Researcher: The surface this nanobody covers is a stretch of beta strands and their connecting loops, on the edge of which lies a helix. It belongs to a bacterial protein with a HicB-like antitoxin domain.

The target sequence is: MKKYLVVIEKTATGYSAYSPDLEGCIATGKTRDEVEREMQEAIEFHLEGIARNGDPIPEPRTYSRYVEIPLG

The starting nanobody is: QVQLVESGGGLVQPGGSLRLSCAASGFTLSEYLMTWVRQAPGKGPEWIATIFVSGYAQYADSTKGRFTISRDNAKNTLYLQMTSLKPEDTALYYCARMDYYSYGSVDGDYRGPGTQVTVSS

A model of the two together, with the target as the first chain:
Amino acid sequence: MKKYLVVIEKTATGYSAYSPDLEGCIATGKTRDEVEREMQEAIEFHLEGIARNGDPIPEPRTYSRYVEIPLG
Amino acid sequence: QVQLVESGGGLVQPGGSLRLSCAASGFTLSEYLMTWVRQAPGKGPEWIATIFVSGYAQYADSTKGRFTISRDNAKNTLYLQMTSLKPEDTALYYCARMDYYSYGSVDGDYRGPGTQVTVSS
């Protein structure tokens, strides 16, 4: 099972999602739960299309972390 | 009222450059995903590039390295800088605001009428 990084951003009307490893694989939703579900489906659809074309599945190559910065 | 108006298209020789503009009114452009899409005669719409609220951008393979999406938040305007243009880039180019997007849809809830780009010798 491969894990792709999903980045979720707030928008004016909800949320958007992308993966730095999957160009063109994008989802939106009104709630965080909705955009996460939509992005799961978008990734599955995207990877099926790549595989159907006979192309290699992109390897997950990104991760994220939060860095704590003392401000004050 | 939401409105998107593209400009900057025209006739250009292969290898040339153009900068497309998309002026937005009725909403703050930087708070939405904004996308460029093109449609050649007799073909379906083709996703070109998306800029995210954070400023992160993604590009279609067909134009990656040649086209750059950007925005000027002060002017509420989206741009597409096109270089190394080819005859196959001939199409109607339009911008779209993405409010609902699922399963890789290329159109948003609002789009402009588009600006024609013709690449011919």

Modeller: Every structure and binding outcome here comes from prediction, not measurement. Numbering runs sequentially along each chain, not by an antibody scheme, and residues are the binder's unless I assign them to the target.

Researcher: What does S54K, in CDR2, do to the strength of the complex?

Modeller: It is predicted to weaken it greatly. S54 hydrogen-bonds to the target's E9 through both backbone and side chain, whereas the lysine design has no reliable bound pose. Lysine beside glutamate sounds attractive, but this spot probably needs a small hydrogen-bond donor at close range.

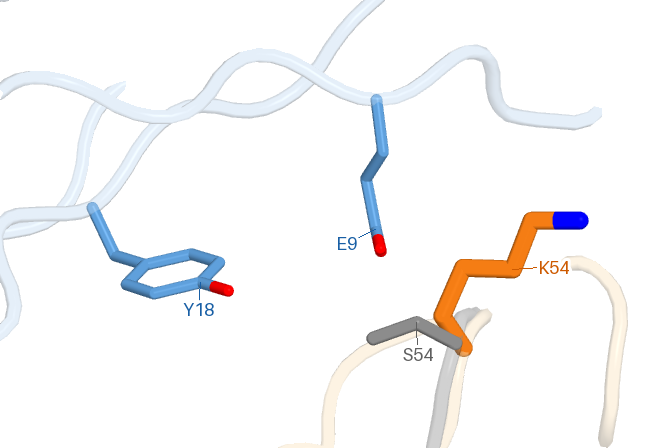
S54K near the target's E9 and Y18, with the old side chain gray, the new one orange and target residues blue. Throughout, dashed lines are the polar contacts of just the one model drawn; some don't hold up in repeat predictions, and the text doesn't count them.

Researcher: Hypothetically, would F52I make this binder worse at binding the target or better?

Modeller: Far worse, by prediction. F52, in CDR2, lies against the target's Y18 and I26, and with isoleucine the binder cannot be placed with any certainty. Isoleucine is still hydrophobic, but its branched shape may be a poor substitute for a flat ring.

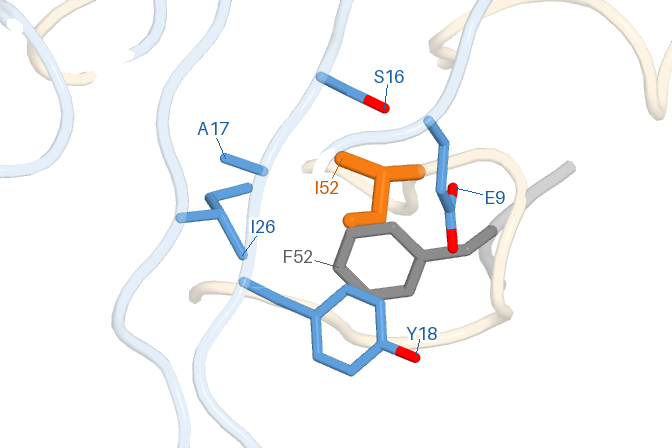
F52I with the target's E9, S16, Y18 and I26.

Researcher: Does F52W leave binding intact?

Modeller: No, it severely impairs predicted binding. No dependable pose emerges to replace the phenylalanine's fit against the target's Y18 and I26. Being aromatic is evidently not enough, and the double ring may be too large here.

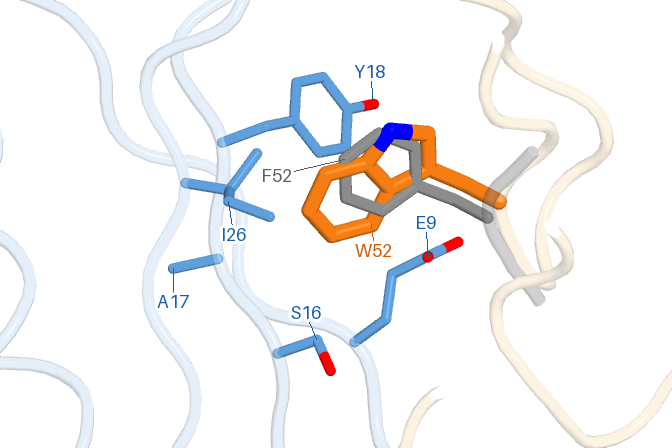
F52W with the target's E9, S16, Y18 and I26.

Researcher: Explain what F52Q does to binding.

Modeller: It leaves predicted binding about unchanged, so F52 stays. Glutamine keeps the contact with the target's Y18 and trades the target's I26 for a hydrogen bond to its S16. Meanwhile L33 takes over from T50 against the target's I26, and Q58 loses its hydrogen bond to the target's G24 backbone. The new polar contact may offset the lost packing.

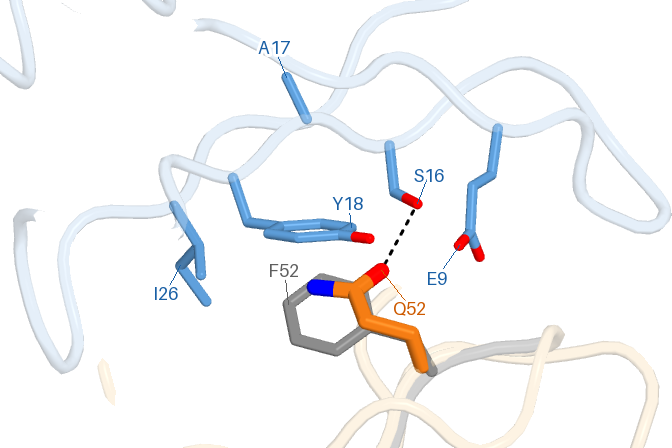
F52Q with the target's E9, S16, Y18 and I26.

Researcher: Is G104Y an upgrade over the running best for binding?

Modeller: No, it is a predicted sideways move and is not kept. Neither glycine nor tyrosine at this CDR3 position makes lasting contact with the target, so the added ring seems to find no partner.

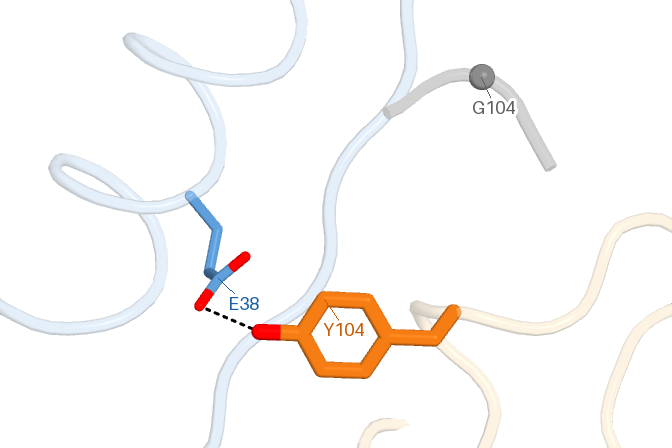
G104Y near the target's E38, with the old binder laid onto the new pose.

Researcher: With E31F, does the binder become less sticky toward the target?

Modeller: No, it is modelled as about equally sticky, and E31 stays. This CDR1 residue hydrogen-bonds to the target's A12, backbone to backbone. Phenylalanine makes the same bond, which probably explains why such a different side chain matters so little.

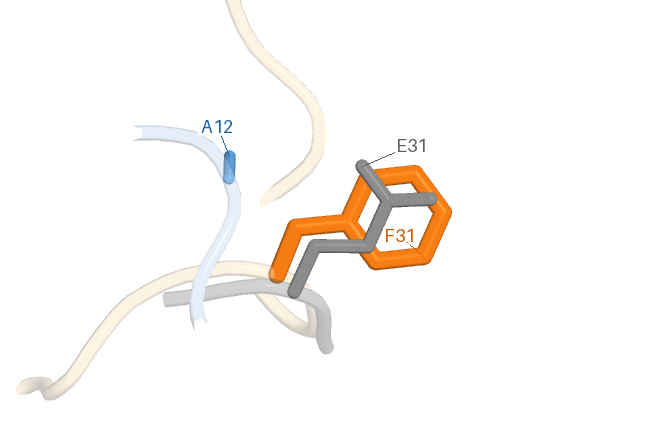
E31F beside the target's A12.

Researcher: What does D99G do to the strength of the complex?

Modeller: Nothing notable in the prediction, so D99 remains. This CDR3 aspartate rests against the target's T13 and hydrogen-bonds to it, while glycine only grazes the target's T13 and T28. The bond appears dispensable, perhaps because water satisfies these polar groups about as well.

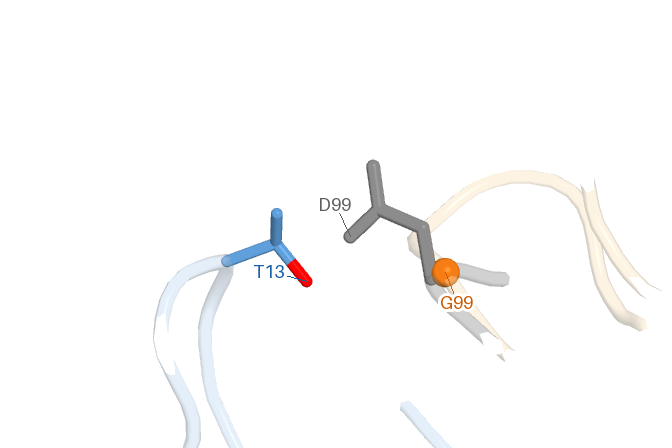
D99G beside the target's T13.

Researcher: Would A57H make binding worse or better?

Modeller: Neither, as computed, and it is not carried forward. Alanine at this CDR2 position only brushes the target's E23, and histidine does no more despite its greater reach and capacity for hydrogen bonds.

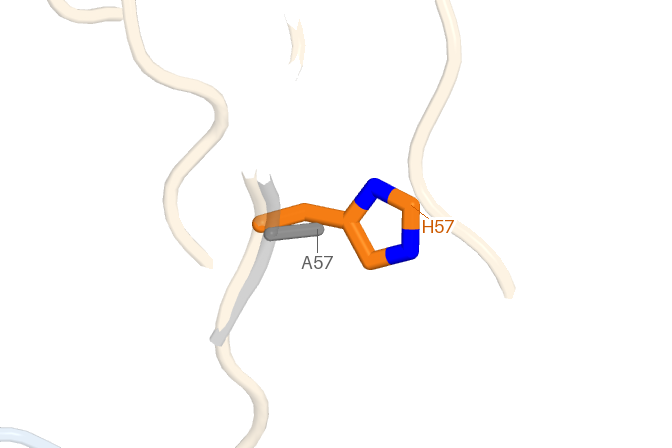
A57H, with no target residue close enough to be drawn.

Researcher: Does S54L leave binding intact?

Modeller: No, it is predicted to impair it. Serine's hydrogen bonds to the target's E9 give way to a complex whose arrangement is uncertain. Leucine, like lysine, is larger and lacks the hydroxyl, so both results suggest a need for serine's compact polar fit.

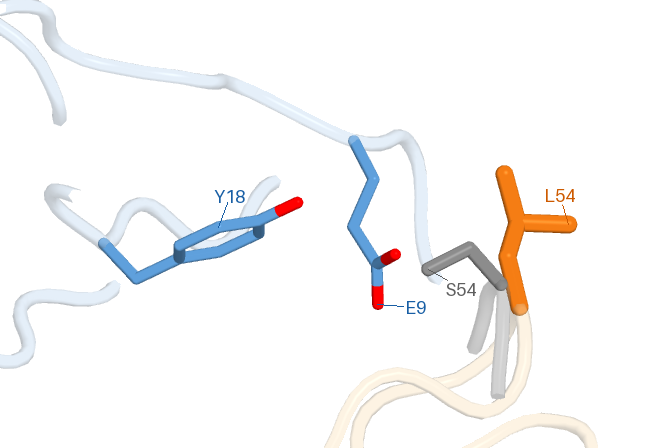
S54L near the target's E9 and Y18.

Researcher: Explain what Y103H does to binding.

Modeller: It enhances predicted binding, and this design replaces the start as the running best. The CDR3 tyrosine only skims the target's F45. Histidine settles against the target's helix at E41, A42 and F45 and hydrogen-bonds to that glutamate. A smaller ring with polar nitrogens seems to suit a patch where an acid borders nonpolar side chains.

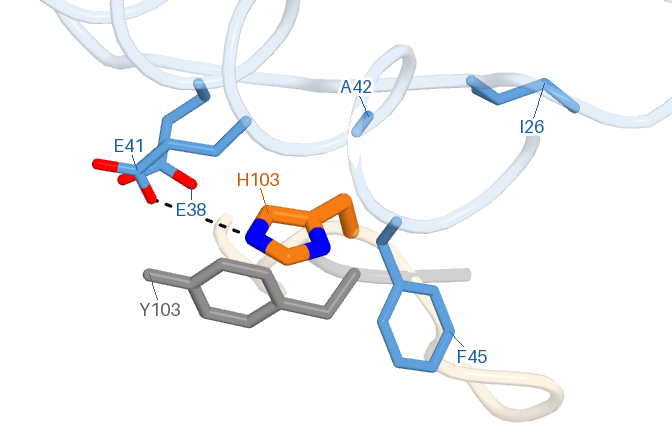
Y103H with the target's I26, E38, E41, A42 and F45.

Researcher: Is F52R an upgrade over the running best?

Modeller: No, it is a large predicted downgrade. Where phenylalanine covers the target's Y18 and I26, arginine yields no trustworthy pose. Since neutral glutamine is tolerated, the likely difficulty is arginine's length or its charge against a largely nonpolar patch, more than polarity itself.

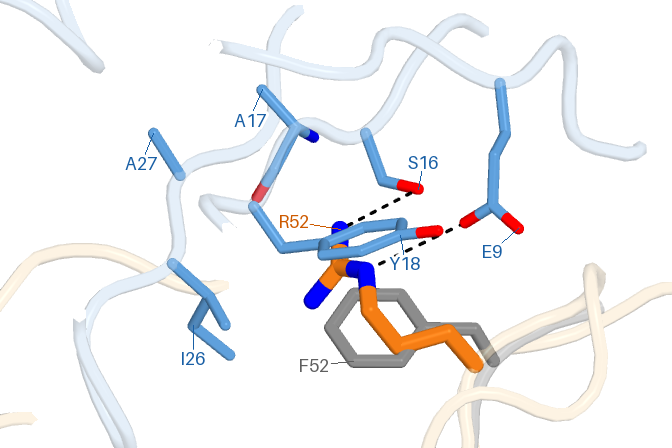
F52R with the target's E9, S16, Y18, I26 and A27.

Researcher: With H103M, does the binder become less sticky?

Modeller: Yes, it is expected to be less sticky, so histidine stays. The hydrogen bond to the target's E41 and the packing along its helix disappear, and methionine finds no stable contact instead. A flexible chain with no hydrogen-bond donor may have too little to hold it there.

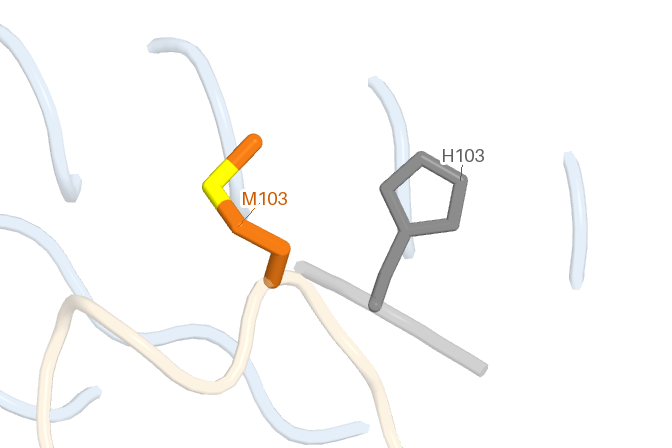
H103M, with the old binder laid onto the new pose and no target residue close enough to be drawn.

Researcher: What does A57Y do to the strength of the complex?

Modeller: It weakens the modelled complex and is dropped. Alanine has only a glancing contact with the target's E23, and tyrosine has no persistent one. So small a change in contacts does not explain the result.

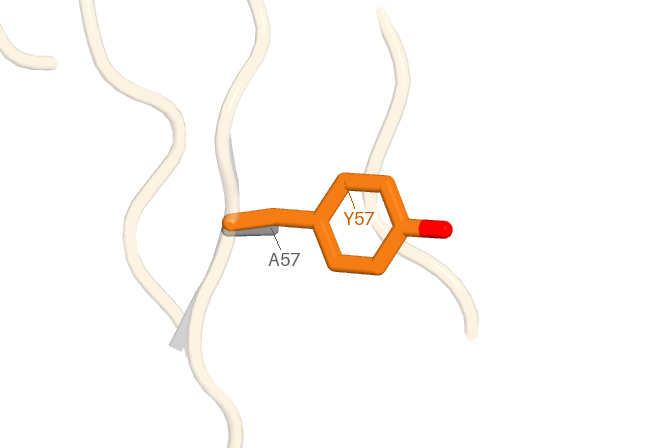
A57Y, with no target residue close enough to be drawn.

Researcher: Hypothetically, would Y100G make binding worse or better?

Modeller: Better, by prediction, and it joins Y103H in the running best. Y100, in CDR3, leans on the target's K30 in the starting design and on its G29 just before this mutation. Glycine hardly reaches the target's T28, and D99 loses a backbone hydrogen bond to that same residue. These losses do not explain the gain, though glycine might let the loop sit with less strain.

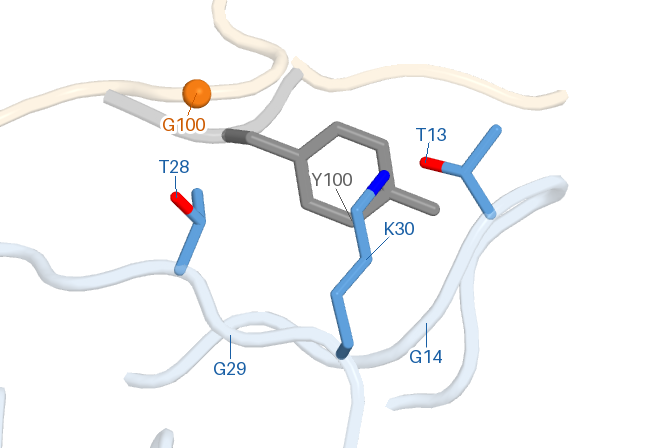
Y100G with the target's T13, T28, G29 and K30.

Researcher: Does T50F leave binding intact?

Modeller: Yes, and it improves predicted binding, so it is carried forward too. By this stage the CDR2 threonine is only in faint contact with the target's I26, whereas phenylalanine covers the target's G24 and I26. L33 also reaches that isoleucine, so fuller burial of a hydrophobic patch is a plausible cause.

Other contacts shift as well. V53 gains a backbone hydrogen bond to the target's E9 and leaves its T11, while D99 stops packing against the target's T13. Y59 loses its backbone hydrogen bond to the target's E23, and D61 brings a like charge near that glutamate.

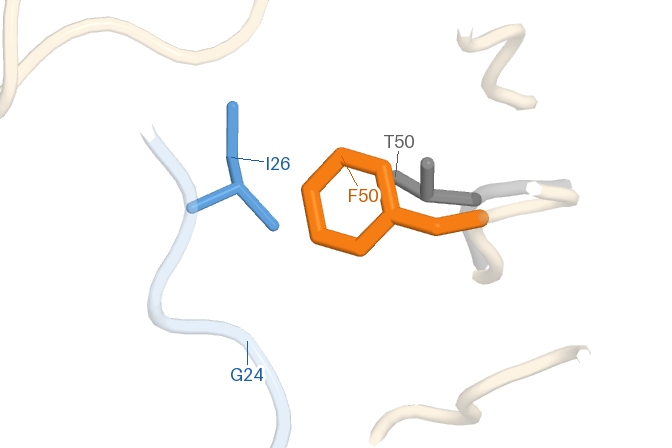
T50F beside the target's G24 and I26.

Researcher: Is Y56W an upgrade over the running best?

Modeller: No, it is a computed downgrade, and Y56 stays. Both rings at this CDR2 position rest on the target's Y18, so the contacts give no clear reason. Tryptophan's extra bulk may fit less comfortably.

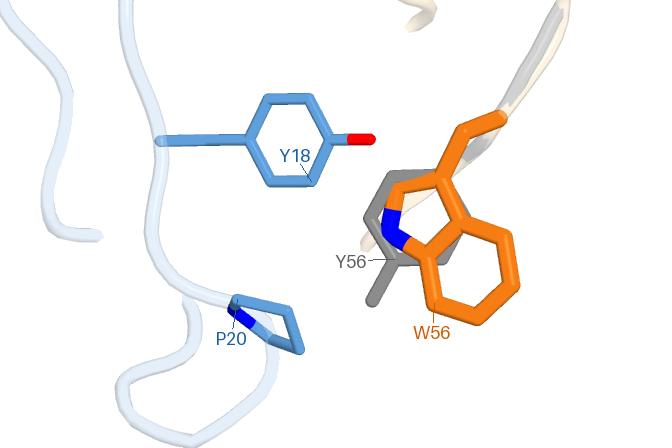
Y56W beside the target's Y18 and P20.

Researcher: With H103W, does the binder become less sticky toward the target?

Modeller: No, it is predicted to be about equally sticky, so histidine is retained. In the running best, H103 now lies against the target's A42 and F45 without the hydrogen bond to its E41. Tryptophan keeps that packing and both touches and hydrogen-bonds to the glutamate, for no clear benefit. Given the tyrosine and methionine results, what seems to count is a ring that seats on the helix, as both nitrogen-containing rings do.

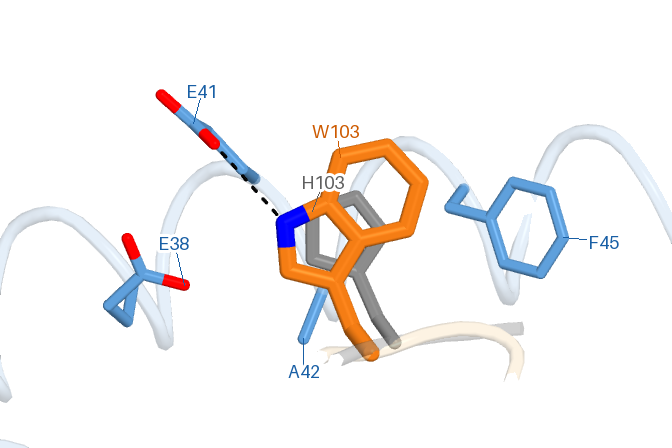
H103W with the target's E38, E41, A42 and F45.

Researcher: What does Y32G do to the strength of the complex?

Modeller: It is predicted to weaken it and is not kept. Y32, in CDR1, lies across the target's loop at A12 and T13, while glycine merely grazes the target's T11. E31 also loses its packing against the target's A12, and H103 against the target's F45. The ring probably both covers the loop and steadies the binder's orientation.

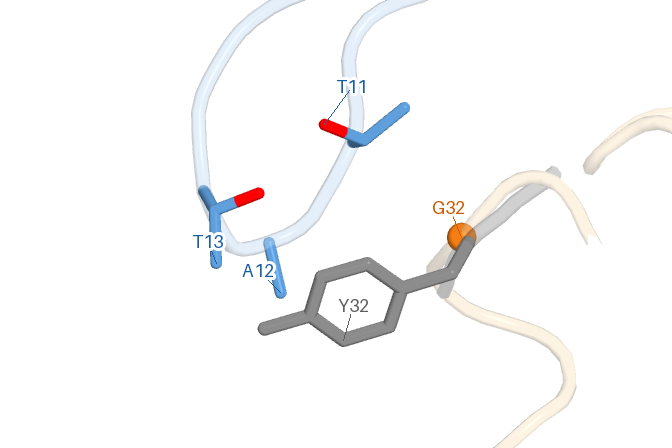
Y32G with the target's T11, A12 and T13.

Researcher: Which design is the best overall?

Modeller: T50F/Y100G/Y103H. Its predicted binding is far better than that of the start, and its interface is modelled with confidence.

Its sequence is: QVQLVESGGGLVQPGGSLRLSCAASGFTLSEYLMTWVRQAPGKGPEWIAFIFVSGYAQYADSTKGRFTISRDNAKNTLYLQMTSLKPEDTALYYCARMDGYSHGSVDGDYRGPGTQVTVSS

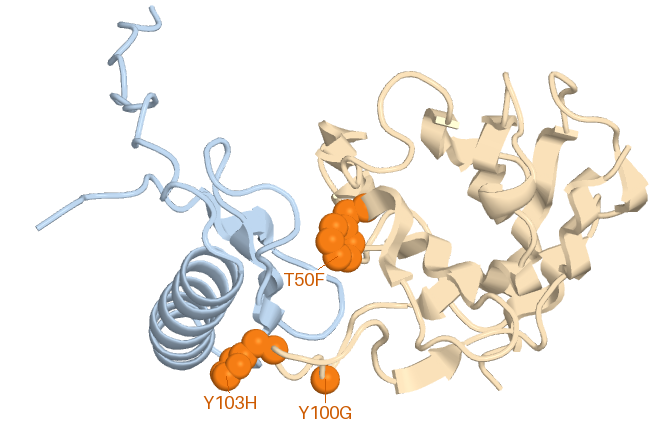
The whole final complex, with the target pale blue, the binder pale orange and the side chains changed by T50F/Y100G/Y103H as orange spheres.

Researcher: What does this target want from a binder?

Modeller: The predictions favor well-fitted hydrophobic cover over the target's Y18, G24 and I26, supplied by F50, F52 and Y56 with help from L33 and W47. Around that center they favor a small hydrogen-bonding serine at 54 for the target's E9, tyrosine at 32 over the target's A12 and T13, and histidine or tryptophan at 103 against the helix. Glycine is preferred to tyrosine at 100. Q58 and Y101 hydrogen-bond to the target and K64 forms a salt bridge with its E23, though no mutation tests their importance.

The predictions argue against isoleucine, tryptophan or arginine at 52, where glutamine is the only tolerated replacement among those tried. They also disfavor lysine or leucine at 54, tryptophan at 56, tyrosine at 57, methionine at 103 and glycine at 32. The mutations at 31, 99 and 104 make little difference. Extra bulk is favored where it covers nonpolar target surface that a small side chain leaves open, as at 50, and is best avoided where the existing side chain already fits.